Side-chain chemistry of a nanobody interface with LYR motif-containing protein 2

A helical surface that mixes aliphatic and aromatic side chains with acidic and other polar groups poses a double problem. A binder has to shield nonpolar surface from water while compensating any polar group that loses its solvent in the process. Here the surface belongs to LYR motif-containing protein 2 from Clupeocephala, and the binder is a nanobody (VHH).

The target sequence, which may be one domain of the protein, is: MAVSRLPAAALSLKQFLQRQKVLGVYRDLLRSIRKIPIESDRRYLRDWAREEFKRNKSETDQDVIRMMITQAHNHLEDLRRSLALAGC

The starting nanobody is: QVQLVESGGGVVQPGRSLRLSCAASGFNFRLFNMGWYRQAPGKQRELVARIRAFSGTTNYADSVKGRFTISRDNSKNTMYLQMNSLKPEDTAVYYCAAGLILSTSGEYDYWGQGTQVTVSS

A model of the two together, with the target as the first chain:
Amino acid sequence: MAVSRLPAAALSLKQFLQRQKVLGVYRDLLRSIRKIPIESDRRYLRDWAREEFKRNKSETDQDVIRMMITQAHNHLEDLRRSLALAGC
Amino acid sequence: QVQLVESGGGVVQPGRSLRLSCAASGFNFRLFNMGWYRQAPGKQRELVARIRAFSGTTNYADSVKGRFTISRDNSKNTMYLQMNSLKPEDTAVYYCAAGLILSTSGEYDYWGQGTQVTVSS
Repeated sequence: MAVSRLPAAALSLKQFLQRQKVLGVYRDLLRSIRKIPIESDRRYLRDWAREEFKRNKSETDQDVIRMMITQAHNHLEDLRRSLALAGC
Repeated sequence: QVQLVESGGGVVQPGRSLRLSCAASGFNFRLFNMGWYRQAPGKQRELVARIRAFSGTTNYADSVKGRFTISRDNSKNTMYLQMNSLKPEDTAVYYCAAGLILSTSGEYDYWGQGTQVTVSS
């Protein structure tokens, strides 16, 4: 018999919600990358983002996932600001 | 292979100037935030100046504001540090650092080997 049903169910729900946030960050990254004017730069960043998403998708530690999402949001905001200041 | 190579260090008298260069190769320089760090003997490495990709926005440590100027030339894959009005406390090994604008692995992914700057009478 399962002994820790509620904790396991809660962790699974938390993991699902965190993965939805990671997917949202990925979509936002792709949207921002589209604004970069040089195709080879866009391709470089898309390739980098895909590999980072694949790495994060396999992560199961909720604290590590939360830290990665926060760092990605910070870098995404910096990219958005930099592009706006550069006239992109 | 990624390389960051600092140059332009040397021994100078107080009040004089030096210009450091950081030549970059093996990565898409245009997409990297760049920075200069320094480490004096017995001290921790500290940020001197940084310059962002795209916007070119700069930030300086308080101890160097008004004396040092960071710049970059994407066509030459090179970052510069103009150091004016040098003081003995500027004596340190100066390091070039580069980080991809979207990286989550740390502040900077790549570091140079350093160039010595010595300011003494």

Every structure and every effect on binding described here comes from a computational model's assessment of the interface, and none is measured. Residues are numbered sequentially along each chain, with no antibody numbering scheme. All changes are in the nanobody, and each mutant is compared with its parent, the best design up to that point.

1. The first mutant combines R30E in CDR1 with R52Y in CDR2. R30 lies against target I38 and forms a salt bridge with D41, while R52 pairs with target D78 and hydrogen-bonds to S82. Together the changes are predicted to be severely damaging. No reliable bound structure emerges. Losing both salt bridges and placing a carboxylate near target D41 could explain this, but the two changes cannot be judged separately.

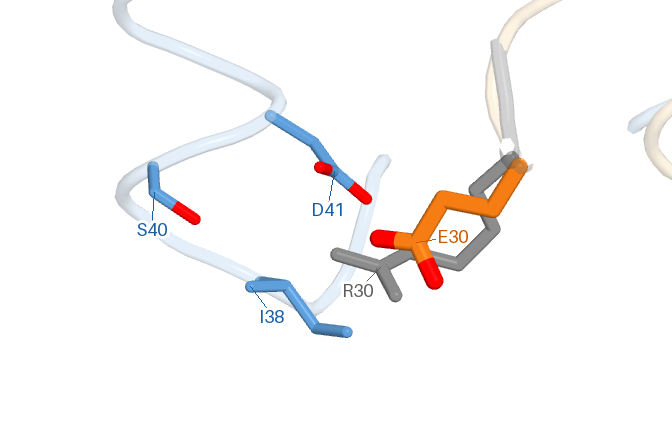
R30E, overlaid on the parent's pose near target I38, S40 and D41, with the old side chain in gray, the new one in orange and target residues in blue. These views use one predicted model apiece and draw its polar contacts as dashes; some don't hold up in repeat predictions, and the text doesn't count them.

2. R30S exchanges the same arginine, the partner of target I38 and D41, for a small polar residue. The mutant is expected to be a weaker binder, and its placement on the target is uncertain. Serine has no charge and probably too little reach to replace the salt bridge.

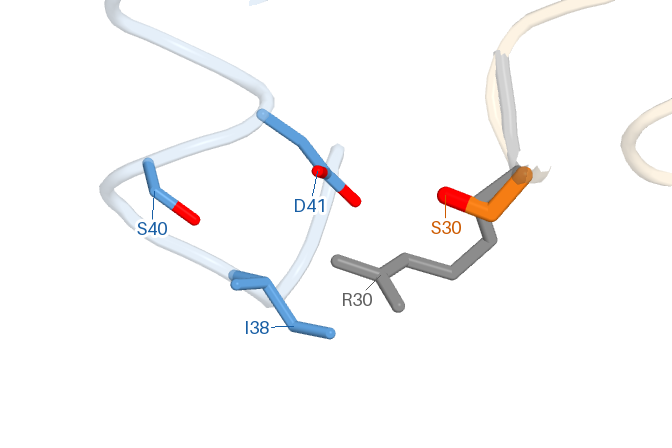
R30S superimposed on the parent's pose, beside target I38, S40 and D41.

3. R30K and L31D alter neighbors in CDR1, where R30 meets target I38 and D41, and L31 rests against target D41, Y44 and L45. A much weaker binder is expected, and the complex cannot be modelled with confidence. Since lysine keeps the positive charge, suspicion falls on an aspartate placed beside an acid and nonpolar groups, although neither change is isolated.

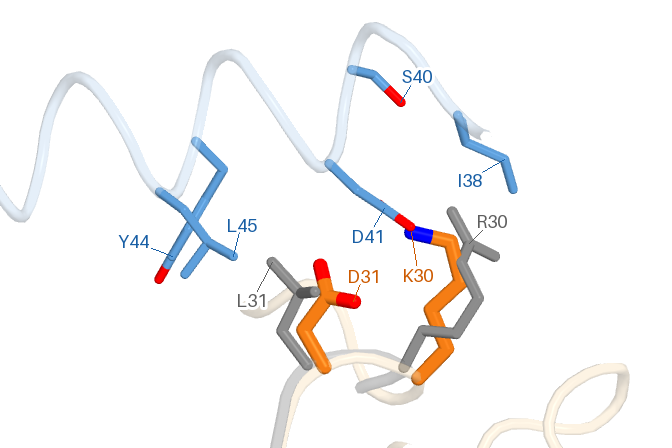
R30K and L31D laid onto the parent's pose, with target I38, S40, D41, Y44 and L45.

4. In CDR3, L100G removes the side chain that sits against target Y44, L45 and W48. The change is predicted to be damaging. There is no dependable model of the new contacts, but glycine presumably leaves this hydrophobic patch uncovered and may also loosen the loop.

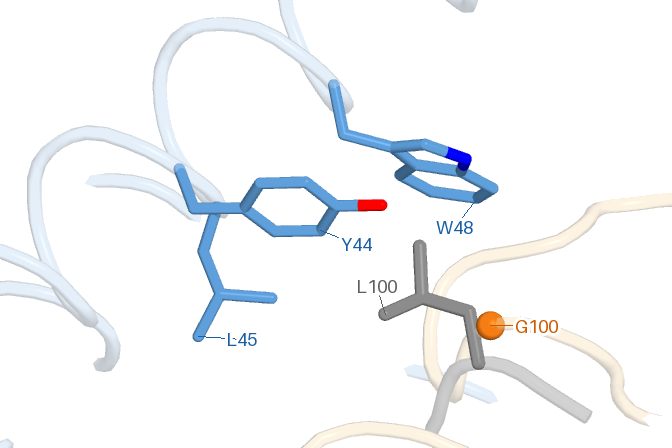
L100G with target Y44, L45 and W48.

5. F54L replaces a CDR2 ring that touches target I36, L79, S82 and L83. It is predicted to be tolerated, with no clear gain, so the parent is kept. The leucine only grazes target L79, S82, L83 and A86, which suggests that close packing by the ring contributes little here.

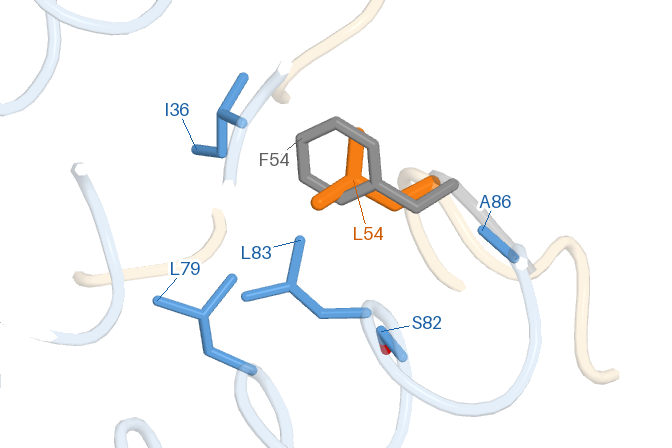
F54L among target I36, L79, S82, L83 and A86.

6. L31Y puts a phenol in place of the leucine that contacts target D41, Y44 and L45. This mutant is expected to be a far weaker binder, with no well-defined bound arrangement. The space may suit a compact nonpolar side chain and fail to accommodate a longer, rigid ring with a hydroxyl group.

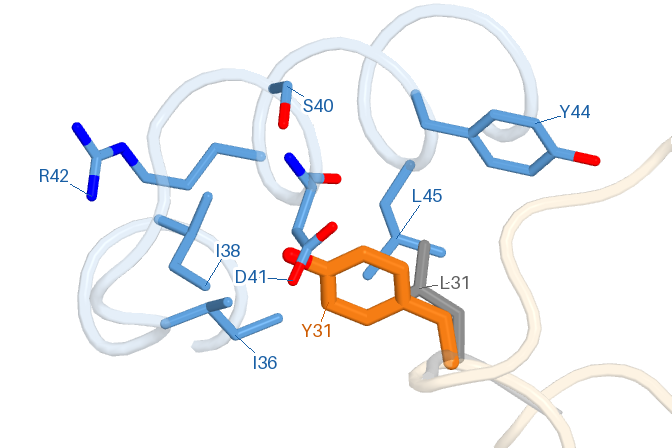
L31Y overlaid on the parent's pose, with nearby target residues including D41, Y44 and L45.

7. With R30V, a short, branched hydrocarbon replaces the arginine that spans target I38 and D41. The change is predicted to be highly damaging, and no trustworthy complex results. Valine fares worse than serine, perhaps because it offers the target carboxylate neither a charge nor a hydrogen bond.

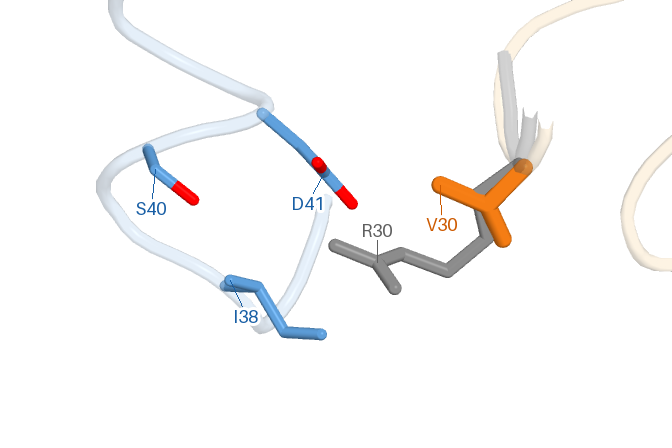
R30V placed on the parent's pose, next to target I38, S40 and D41.

8. L100F introduces an aromatic ring where leucine meets target Y44, L45 and W48. It is predicted to be advantageous, and this mutant becomes the parent. F100 contacts the same residues, and its broader face plausibly fits the target's tyrosine and tryptophan better. Elsewhere, binder A53 gains a backbone hydrogen bond to target S82, while binder L102 loses contact with target I33 and L45.

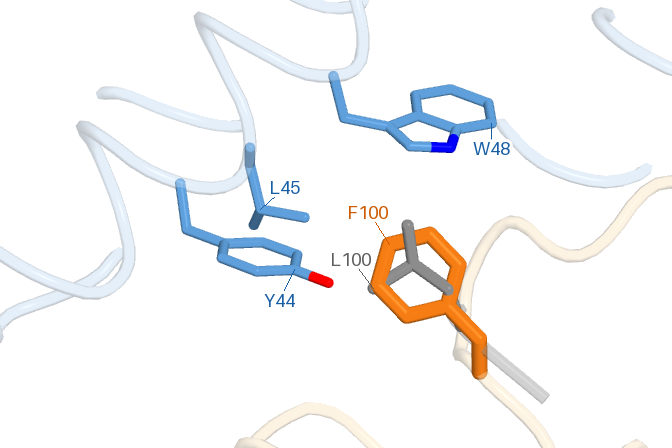
L100F beside target Y44, L45 and W48.

9. L102H changes a CDR3 leucine that, in the new parent, lies among target L29, W48, H75 and L79. The mutant is expected to be a much weaker binder and cannot be placed reliably. A likely cause is the cost of burying a polar imidazole in largely nonpolar surroundings.

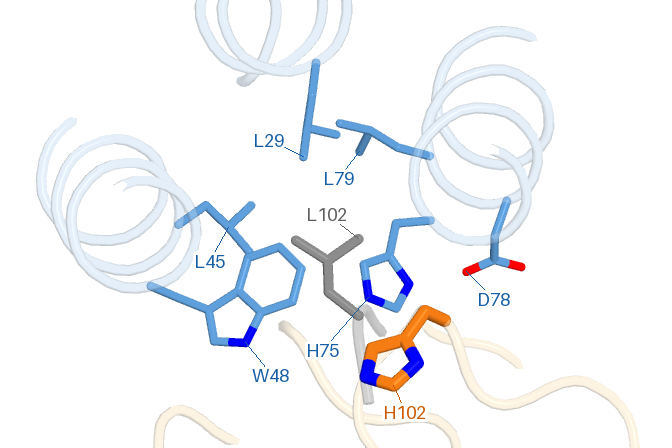
L102H with target L29, L45, W48, H75, D78 and L79.

10. R30H substitutes histidine for the arginine that rests on target I38 and forms an ion pair with D41. A weaker binder is expected. H30 still touches and hydrogen-bonds to target D41, but the salt bridge and the I38 contact are gone, so a shorter, mostly neutral side chain seems only a partial substitute. Binder L102 regains target L45, while binder A53 and F54 lose their links to target S82 and L83, respectively.

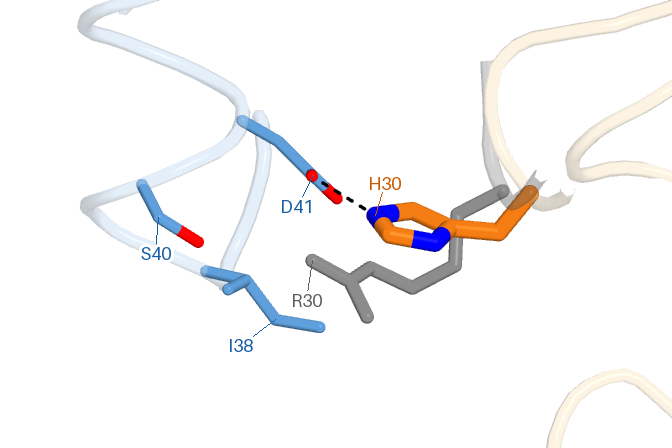
R30H near target I38, S40 and D41.

11. A53T enlarges a CDR2 residue whose contact is a backbone hydrogen bond to target S82. The change is predicted to be tolerated, without clear benefit, and is not carried forward. T53 makes the same bond, consistent with an interaction that depends little on the side chain.

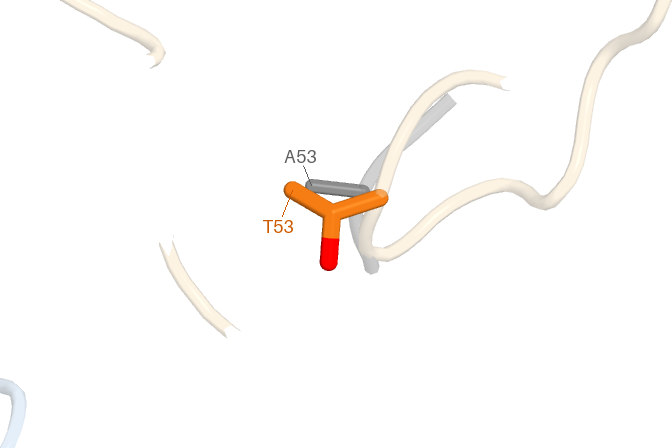
A53T, with no target residue close enough to be drawn.

12. R30F sets a phenyl ring where arginine engages target I38 and D41. It is predicted to be severely damaging, and the binding geometry is left unresolved. As with valine, nonpolar surface apparently cannot stand in for a polar partner to target D41, even with an isoleucine nearby.

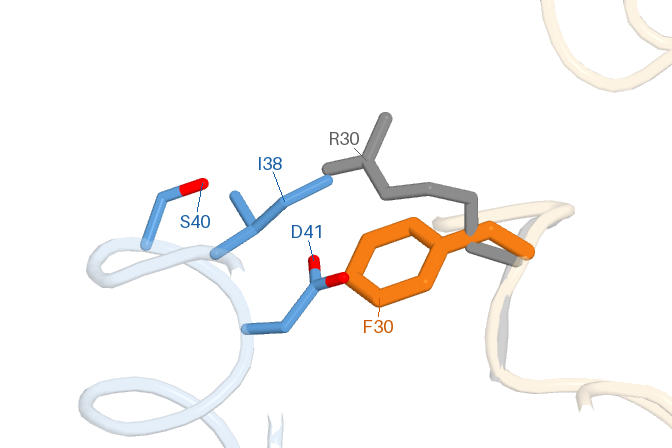
R30F superimposed on the parent's pose, with target I38, S40 and D41.

13. S55T adds a methyl group to the CDR2 serine lying against target S82 and L85. The mutant is expected to be a weaker binder. T55 retains only target L85, and binder A53 and F54 lose their respective contacts with target S82 and L83. The branch may nudge CDR2 away from the helix. Binder L102 now reaches target L45 and binder T104 gains a backbone hydrogen bond to target Q71, but these evidently do not compensate.

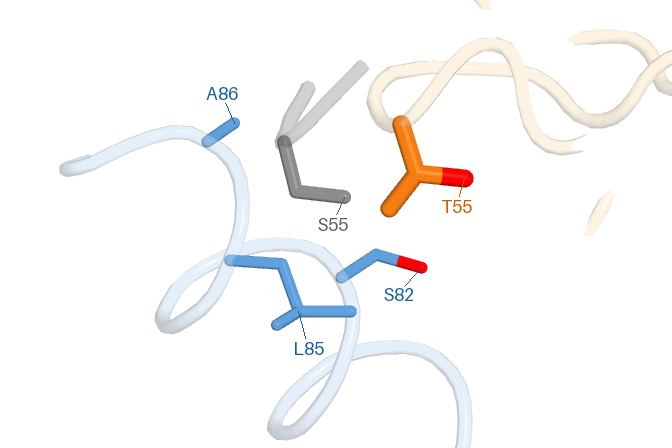
S55T alongside target S82, L85 and A86.

14. L102K brings a positive charge to the position surrounded by target L29, W48, H75 and L79. The change is predicted to be strongly damaging, and no convincing complex is obtained. Read together with histidine, lysine suggests that this pocket cannot repay the cost of stripping water from a polar group.

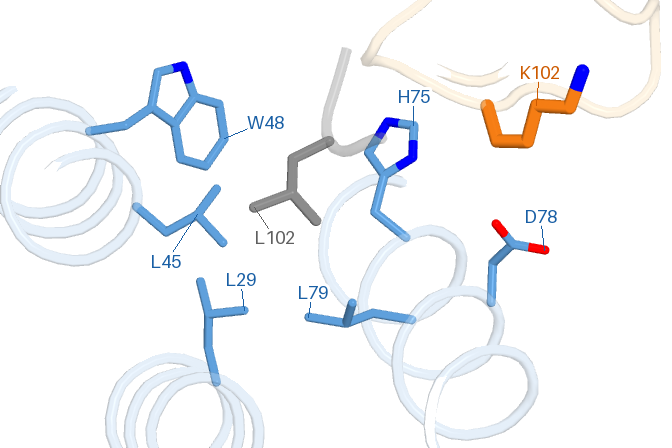
L102K laid onto the parent's pose, among target L29, L45, W48, H75, D78 and L79.

15. L31E swaps the leucine adjoining target D41, Y44 and L45 for glutamate. A far weaker binder is expected. Its contacts cannot be assigned with confidence, but repulsion from target D41 and the loss of nonpolar packing are plausible causes, as they are for the earlier mutant containing L31D.

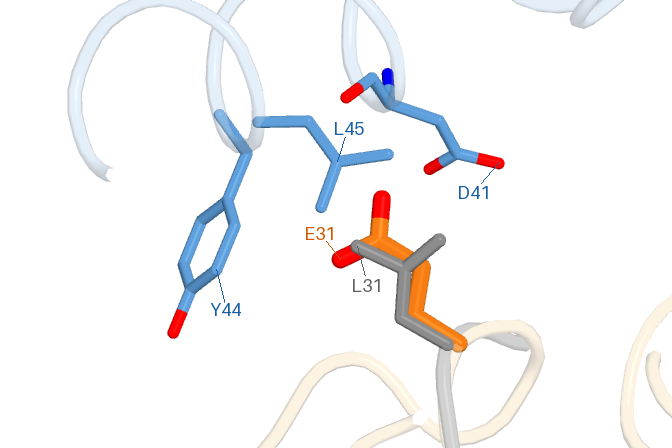
L31E overlaid on the parent's pose, beside target D41, Y44 and L45.

16. L102F and T104S are made together in CDR3. L102 contacts target L29, W48, H75 and L79, whereas T104 only brushes target Q71 and H75. The pair is predicted to be advantageous, and both changes join L100F in the parent. F102 keeps the leucine's partners, adds target L45 and makes a backbone hydrogen bond to H75, while S104 lightly touches target Q71. Binder A53 and S103 lose their backbone hydrogen bonds, and binder F54 loses target L83. Fuller occupation of the pocket is an attractive explanation, though the contribution of each change is unknown.

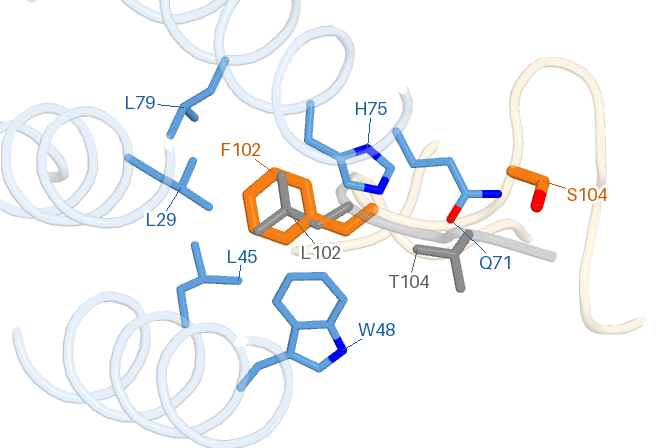
L102F and T104S with target L29, L45, W48, Q71, H75 and L79.

17. F100V puts a small, branched side chain in place of the ring on target Y44, L45 and W48. The mutant is expected to be a much weaker binder, and its orientation on the target is unclear. Alongside the glycine, leucine and phenylalanine results, this implies that the position needs reach and surface area as well as hydrophobicity.

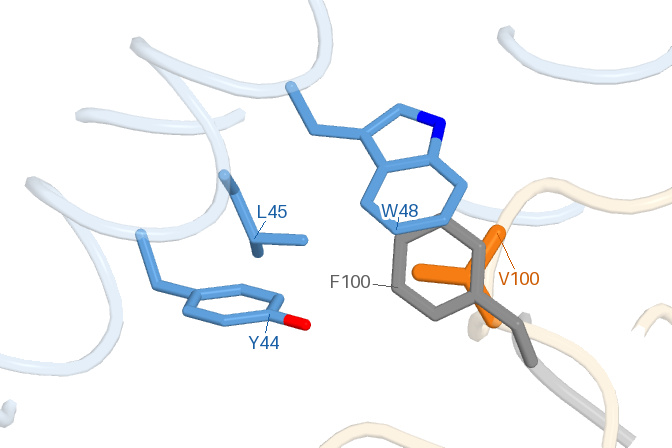
F100V next to target Y44, L45 and W48.

18. F54L recurs in the current parent, where the ring contacts target I36, L79 and S82. The change is again predicted to be tolerated, and the parent keeps its phenylalanine. L54 retains only target S82, which strengthens the inference that the ring's other contacts add little.

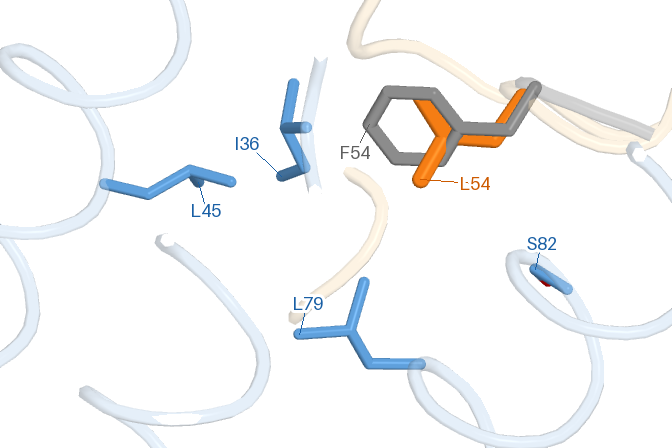
F54L with target I36, L45, L79 and S82.

19. G99I adds a bulky side chain at a CDR3 position that has no persistent contact with the target. The mutant is expected to be a stronger binder and becomes the parent. I99 likewise makes no lasting contact, although binder S104 now packs against target Q71 and hydrogen-bonds to it. Direct contacts at position 99 do not explain the gain; replacing a flexible glycine may steady the loop.

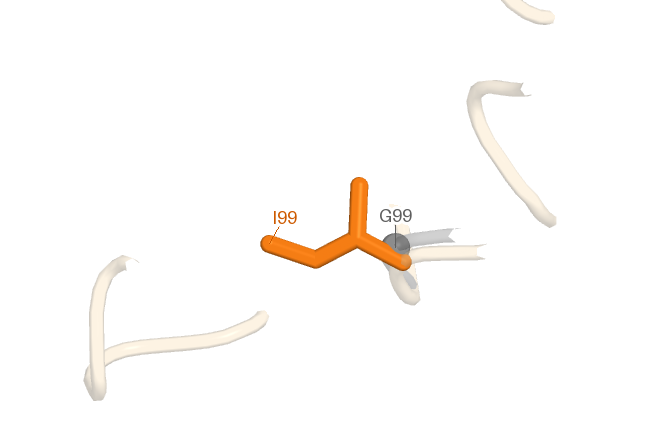
G99I, with no target residue near enough to be shown.

The best design overall carries G99I, L100F, L102F and T104S, all in CDR3, and is predicted to be a much stronger binder than the starting nanobody. Its sequence is: QVQLVESGGGVVQPGRSLRLSCAASGFNFRLFNMGWYRQAPGKQRELVARIRAFSGTTNYADSVKGRFTISRDNSKNTMYLQMNSLKPEDTAVYYCAAIFIFSSSGEYDYWGQGTQVTVSS

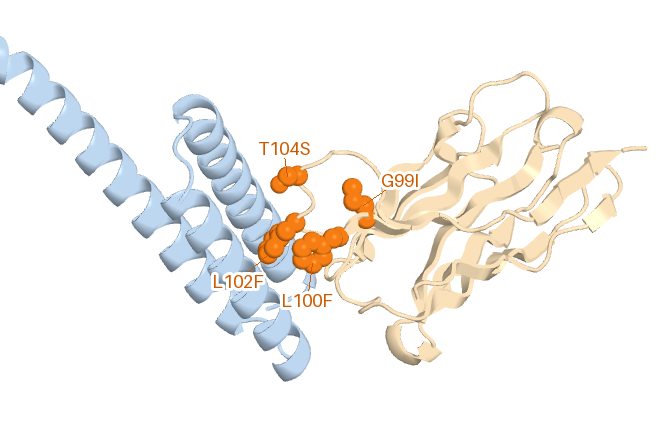
The whole final complex, with the target in pale blue, the binder in pale orange and side chains that differ from the start as orange spheres.

The predictions favor a binder with a well-filled hydrophobic center and a complementary charge beside it. Binder position 100 does best with phenylalanine against target Y44, L45 and W48, and poorly with glycine or valine. Position 102 calls for a large nonpolar side chain among target L29, L45, W48, H75 and L79, with phenylalanine favored in combination with S104. Isoleucine at binder position 99 appears to help indirectly.

In CDR1, the predictions favor arginine at position 30, which can both lie along target I38 and pair with D41, and leucine at position 31, against target D41, Y44 and L45. CDR2 is more permissive, accepting threonine at 53 and leucine at 54, although serine is preferred to threonine at 55. The changes to avoid most are those predicted to be severely damaging: histidine or lysine at 102, valine at 100, an acid or tyrosine at 31, and a nonpolar replacement for the arginine at 30.